User: Which surface does my binder cover on the T9SS type A sorting domain-containing protein from Hallella?

Target, possibly a single domain: MQLELTADEDGTQRYPINPIHDCDTAYLEVAKAEERPLLAKAEVFLADDSNDKVEEGYIDLAKQSLFKLGVALRASEGRTYEGHVRMWSEDMATKERTQVQGIDDEVIVSSSYDVPLFSYWLRKDNLPWADGHTYRIIVMGQWEGVDVELGHADEPSYCLKREGDLVTLFRGTPTQIEGVQAFGVRREGCRLVVSGSGTRTVRLYNANGQLVRQISTRGEQAVVSLRGMPKGAYLLRLEGKRNGCWRILWDGR

Starting 66-residue minibinder: LKDLSDEERRQILEDFQKSVHGPMMEIFDRLLKKYAGDKKIIKAKQQFNRDYVRQYRQLRKLLYGE

Folding the sequences together gives this model.
Amino acid sequence: MQLELTADEDGTQRYPINPIHDCDTAYLEVAKAEERPLLAKAEVFLADDSNDKVEEGYIDLAKQSLFKLGVALRASEGRTYEGHVRMWSEDMATKERTQVQGIDDEVIVSSSYDVPLFSYWLRKDNLPWADGHTYRIIVMGQWEGVDVELGHADEPSYCLKREGDLVTLFRGTPTQIEGVQAFGVRREGCRLVVSGSGTRTVRLYNANGQLVRQISTRGEQAVVSLRGMPKGAYLLRLEGKRNGCWRILWDGR
Amino acid sequence: LKDLSDEERRQILEDFQKSVHGPMMEIFDRLLKKYAGDKKIIKAKQQFNRDYVRQYRQLRKLLYGE
């Protein structure tokens, strides 16, 4: 059975979701897709002591005493991204975040060429990474006054692992939810539950920056269903008294 | 400046980045390789980036008209 959806003057409508399956009382809201630069693409890389990108994706500190983390930024299709960019490493075991020093700058980013940012020089005696630990690399920027993770919208996070003198950069396995948060988002089955208070709007965008879901609420929680959505990366944005943005890697299940 | 194509305008901005921002980042990089963590050099780099962004915006405004 298909539901026929209509939008009101602001592109939002409400109707009760199938009461036979009464797992919540949320209303489904549908809005037209919008083309906006939601993400600047962010390619994380290792640079050697000659400032060249390390194509192999690792540094052996027994052979090279100095290297950097870098990020190549490119705005979405025909757009410009402007904002303050920071990089963090998050220990996947402890969840502690350490800012990568040297990537903390205002940038202007074109869609026509890559704009690189580099950490300060890293050496064996100043690494913020513990032996045997794996880190998620988080590139943060701003989008319309909200902190947002920049990156490849349809790909896993960049991860870094230290094994003695070996530092390896790779793409991680998909996760359900990633992002900088003022408060929580959690998955309950095919539902994303966004905590918060006051009048607010939650929007879900696909990897191409198109709006695919929108919920307006005044309650303690906003619920966004992922049921039937293609596998891939999504951006969840909260607007209201408090703002938030999360990268969602949806596995289709 | 209205007779420039959008492609020419984008190329001018790219040239500005490569000719101004790129070389200056290389200079700060060399200094910080020798003087790691030097607060004066770090502050100078940060100030340069703020000034660069301001100048880039002014150039873009000129190229795209008012």

Expert: It covers a patch of strands and loops. Binder helix 1 meets the target's loop aromatics Y113, Y120 and W121, while helix 2 lies against the target's I108 and acidic E82, D105 and E106. Every structure and binding effect here is computed, not measured.

User: How's binding affected by E to D at position 14, L to R at position 32 and R to Y at position 57 together?

Expert: Very negatively, in the prediction. Originally, binder E14 and L32 rest on target Y113 and Y120 respectively, and binder R57 forms salt bridges with target E82 and E106. Losing that packing or charge pairing could hurt, but the mutant cannot be placed reliably, and no single mutation can be blamed.

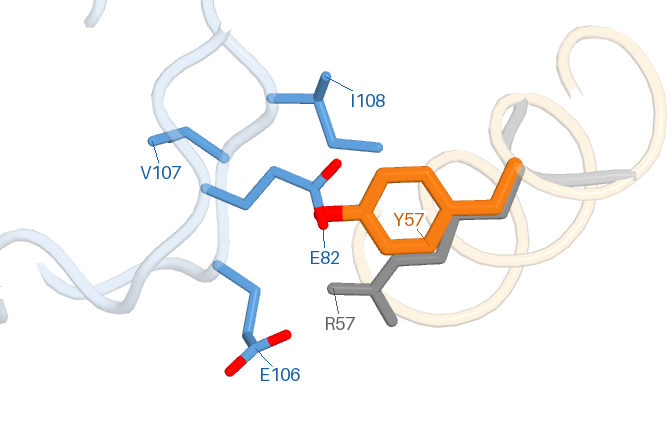
R to Y at position 57, overlaid on the earlier pose, with the old side chain gray, the new one orange and target E82, E106, V107 and I108 blue. Here and below, any dashes link polar atoms that lie close in one sampled model; the text goes by what most predictions agree on, which may be fewer bonds.

User: Does K to V at position 45 compromise binding relative to the baseline?

Expert: Yes, predicted binding suffers badly. Binder K45 pairs with target D105 and hydrogen-bonds to the target's G102 backbone. Valine's short, uncharged side chain can do neither, which may be why no dependable binding arrangement emerges.

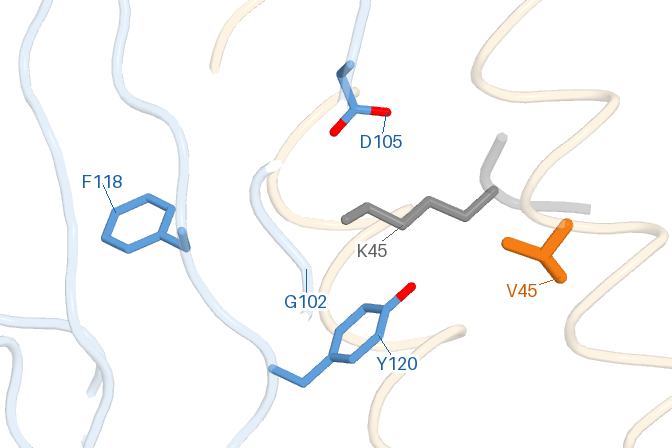
K to V at position 45, overlaid on the earlier pose, beside target G102, D105, F118 and Y120.

User: If a mutant with K to M at position 33 were made, would it lose grip?

Expert: No, its modelled grip stays about the same. Methionine keeps lysine's contact with target W121 but gives up target L66 and a hydrogen bond to the target's D49 backbone. Nonpolar packing on the tryptophan may suffice. The starting design remains the baseline.

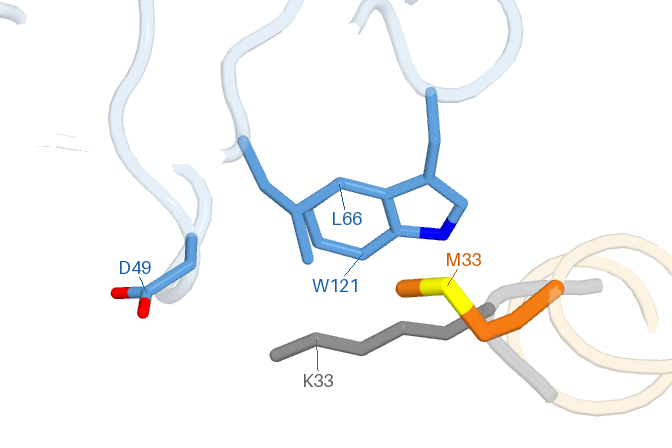
K to M at position 33, with target D49, L66 and W121.

User: I only have budget for mutants that improve binding. Does A to P at position 36 qualify?

Expert: It qualifies; predicted binding goes up, and this becomes the baseline. Either residue only grazes target R123, so contacts don't explain the gain. Proline may stiffen this binder loop in a useful shape.

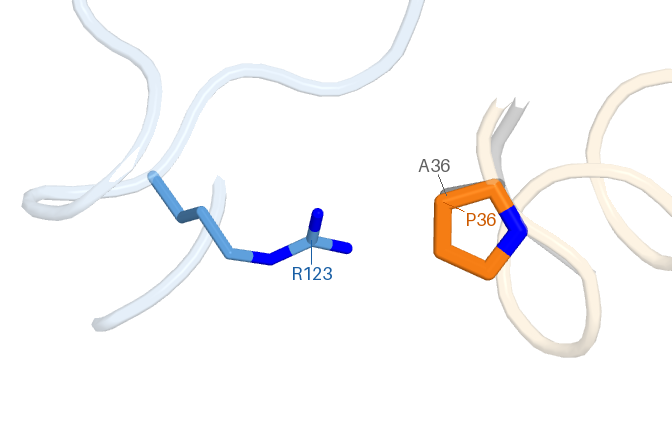
A to P at position 36, with target R123.

User: What does L to F at position 13 do to affinity?

Expert: It raises predicted affinity, and F13 joins the baseline. Leucine hardly reaches target Y113 from helix 1, whereas phenylalanine sits against it. The broad aromatic contact seems to outweigh a lost hydrogen bond from binder Y56 to the same tyrosine.

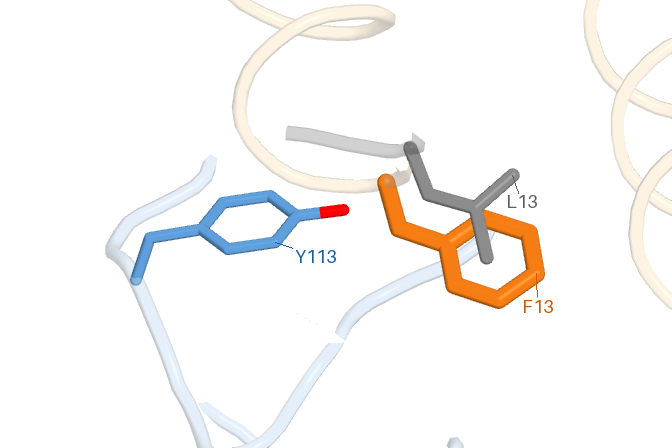
L to F at position 13, with target Y113.

User: How's binding affected by R to E at position 10?

Expert: It isn't, really, as modelled. On helix 1, arginine leans on target S112; glutamate keeps that contact and adds hydrogen bonds to target S110 and S112. These may merely replace bonds to water. The baseline stands.

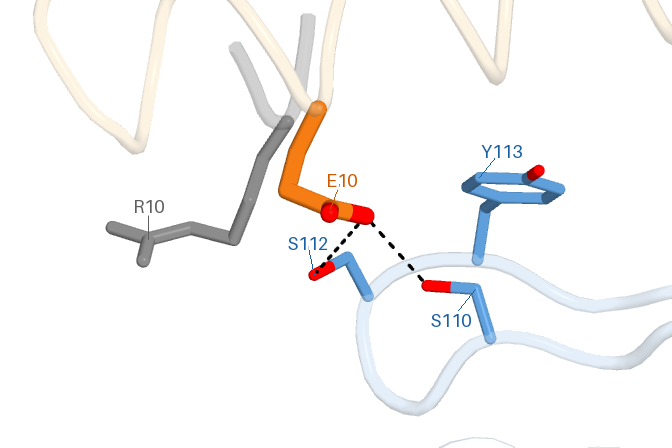
R to E at position 10, with target S110, S112 and Y113.

User: Does S to T at position 5 compromise binding?

Expert: No, it is predicted to roughly match the baseline, which stays as it is. Neither small polar residue makes a lasting target contact from this loop.

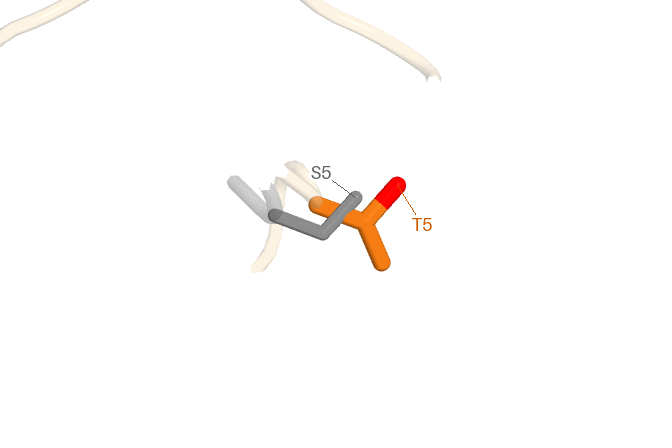
S to T at position 5, with no target residue close enough to draw.

User: Would the binder lose grip with R to K at position 50?

Expert: No, its expected grip is about the same, so R50 stays. Both long, positive side chains lie against target E106 from helix 2, and they appear interchangeable.

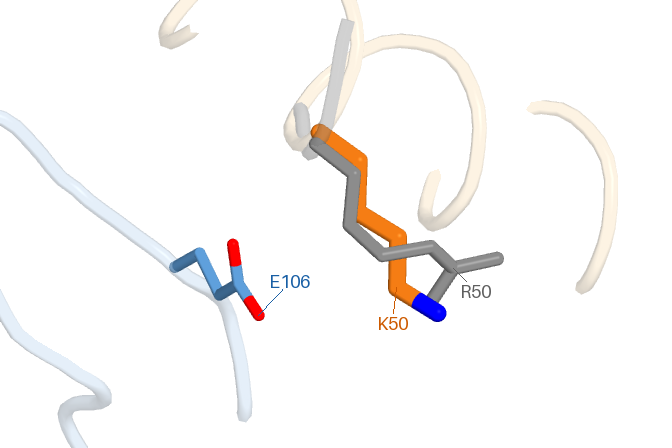
R to K at position 50, with target E106.

User: Does F to M at position 13 qualify for my budget?

Expert: It doesn't; predicted binding drops steeply. Methionine only brushes target Y113, where phenylalanine packs, and binder Q17 loses target V115. Binder Y56 regains its hydrogen bond to target Y113, but that apparently cannot make up for the missing ring.

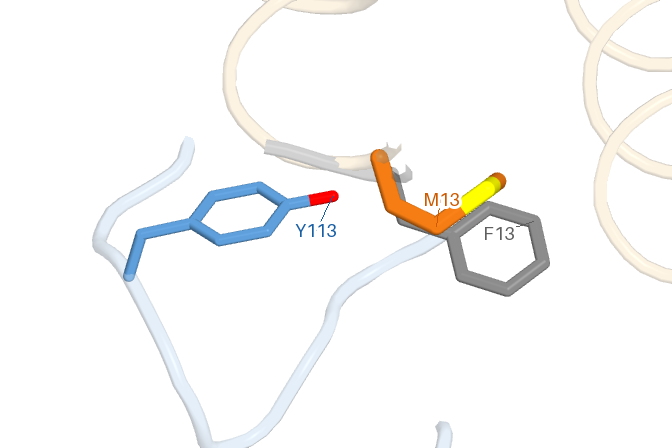
F to M at position 13, with target Y113.

User: What does D to Y at position 29 do to affinity?

Expert: Nothing meaningful; computed affinity holds steady, and D29 stays. This helix 1 position trades a salt bridge to target K68 and contacts with target W121 for packing on target F118 and a hydrogen bond to its backbone. Elsewhere, binder E26, Q46 and Y52 gain contacts while binder K33 loses target L66. The exchanges plausibly cancel.

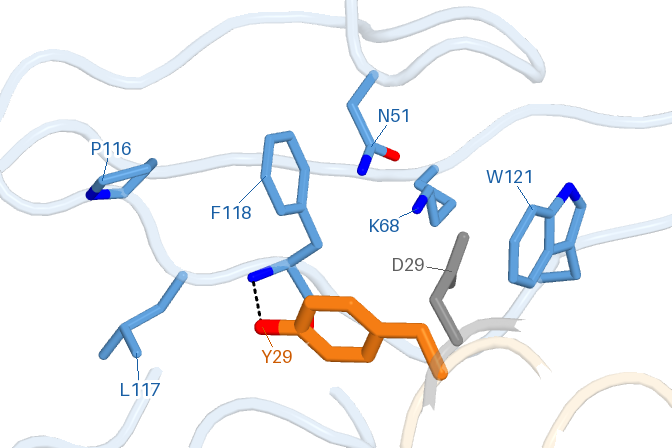
D to Y at position 29, with target residues including K68, F118 and W121.

User: How's binding affected by combining S to T at position 5, R to E at position 10 and M to G at position 24?

Expert: Positively, the prediction says, and all three enter the baseline. Binder E10 hydrogen-bonds to target S110 and S112, replacing arginine's packing, while positions 5 and 24 have no stable target contact before or after. Elsewhere, binder K33 and N49 gain hydrogen bonds to the target backbone and binder R57 pairs with target E106. Binder K45 loses its bonds to target G102 and D105, and binder D29 its packing on target W121.

The first two mutations are each neutral alone, so G24 in helix 1, or the combination, may shift how the binder sits. No mutant isolates G24.

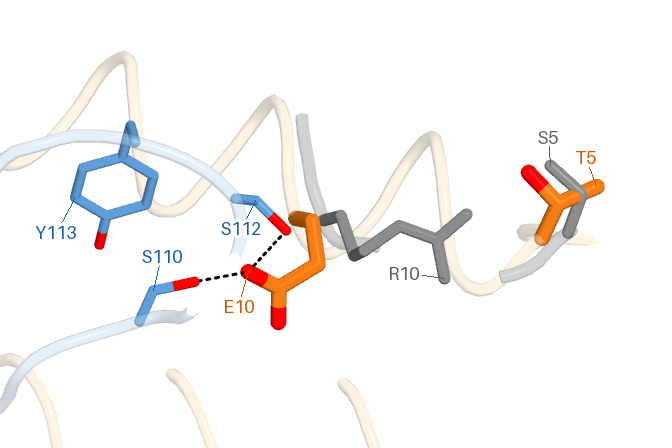
R to E at position 10 and S to T at position 5, with target S110, S112 and Y113.

User: Does Q to F at position 17 compromise binding relative to that baseline?

Expert: No, it about matches it in the prediction, and Q17 stays. Phenylalanine keeps glutamine's contacts with target Y113 and V115 and adds target P116, and binder D29 also gains contacts. However, binder F13 comes off target Y113, so the neighboring helix 1 rings may compete.

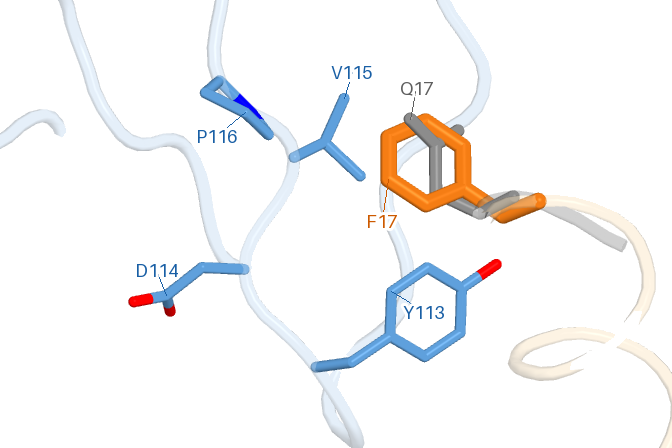
Q to F at position 17, with target Y113, D114, V115 and P116.

User: Would a mutant with G to Q at position 22 lose grip?

Expert: No, its modelled grip hardly changes, so G22 stays. Glutamine reaches from helix 1 to target P116, where glycine has no consistent contact, but binder K33 loses its hydrogen bond to the target's D49 backbone, perhaps offsetting that.

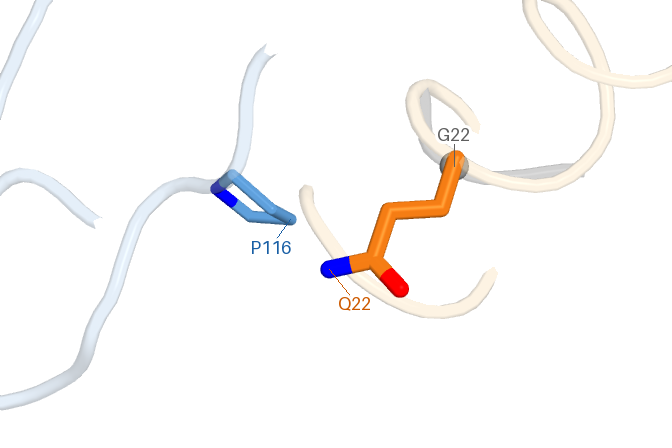
G to Q at position 22, with target P116.

User: Does L to Y at position 32 earn a place in my budget?

Expert: It doesn't; predicted binding falls sharply. Both residues meet target Y120 from helix 1, so that contact alone doesn't explain it. Binder D29 and K45 gain contacts, but binder N49 and R57 lose their bonds to target E106. The bulkier ring may push the helices out of position.

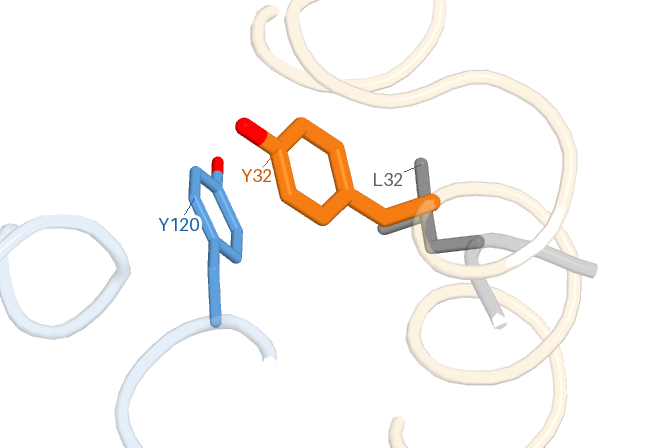
L to Y at position 32, with target Y120.

User: What do Q to V at position 17, Q to K at position 46 and V to R at position 53 together do to affinity?

Expert: They lower predicted affinity greatly, leaving no trustworthy placement. In the baseline, binder Q17 lies on target Y113 and V115, binder Q46 skims target Y120, and binder V53 fits against target E106 and I108. Arginine might crowd that last site, but the mutations' effects cannot be separated.

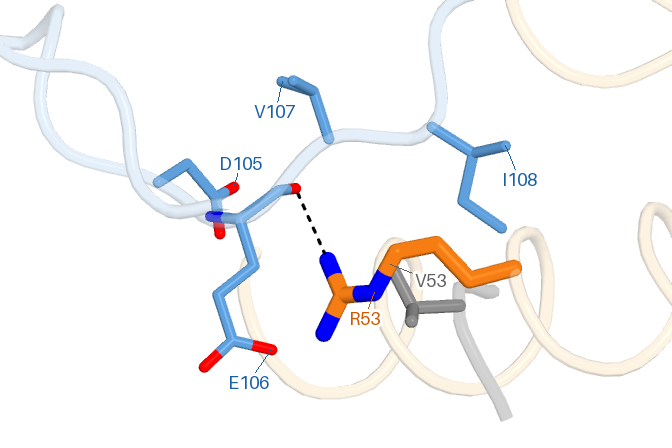
V to R at position 53, with target D105, E106, V107 and I108.

User: How's binding affected by F to I at position 13?

Expert: Very negatively, as computed. Isoleucine scarcely reaches target Y113, and the binder also loses contacts from E10, Q17 and R60 to target S112, V115 and E82, respectively. As with leucine and methionine, being hydrophobic seems insufficient without a flat ring.

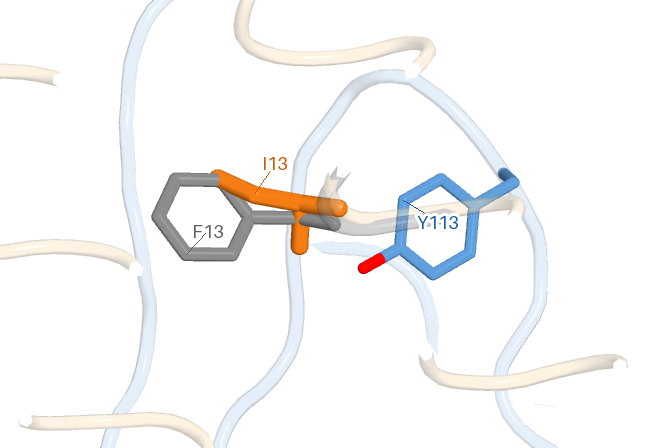
F to I at position 13, with target Y113.

User: Which design is best overall?

Expert: The baseline carrying T5, E10, F13, G24 and P36. It is predicted to bind far better than the start, with a confidently modelled interface.

Its sequence: LKDLTDEEREQIFEDFQKSVHGPGMEIFDRLLKKYPGDKKIIKAKQQFNRDYVRQYRQLRKLLYGE

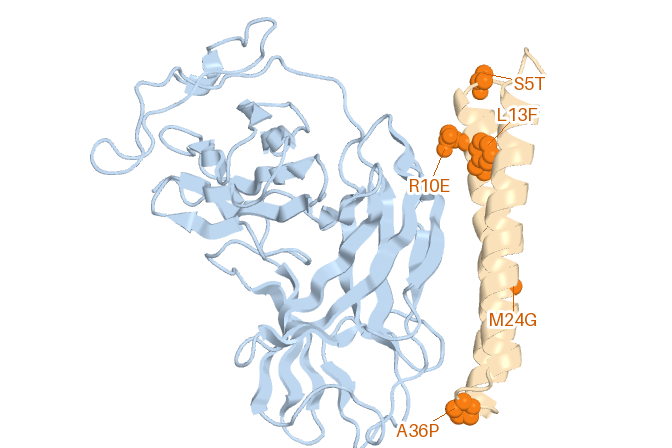
The whole final complex, with the target pale blue, the binder pale orange and side chains that differ from the start as orange spheres.

User: So what does this target want from a binder?

Expert: On helix 1, the predictions favor phenylalanine at position 13 against target Y113, flanked by binder E14 and Q17, and leucine over tyrosine at position 32, which shares target Y120 with binder I42. Binder positions 10, 29 and 33 also touch the target but tolerate different chemistry. Proline is favored in the loop at position 36, and T5, E10 and G24 are supported only as a set.

On helix 2, the favored design puts hydrophobic V53 and Y56 on target I108, polar N49 by the target's E106 backbone, and positive R57 and R60 at the acidic patch of target E82 and E106, though none of these is tested alone.

The predictions argue against aliphatic residues at binder position 13, tyrosine at 32 and, at least in the starting design, valine at 45. They also caution against simply adding contacts, since a gain at one site often comes with a loss at another.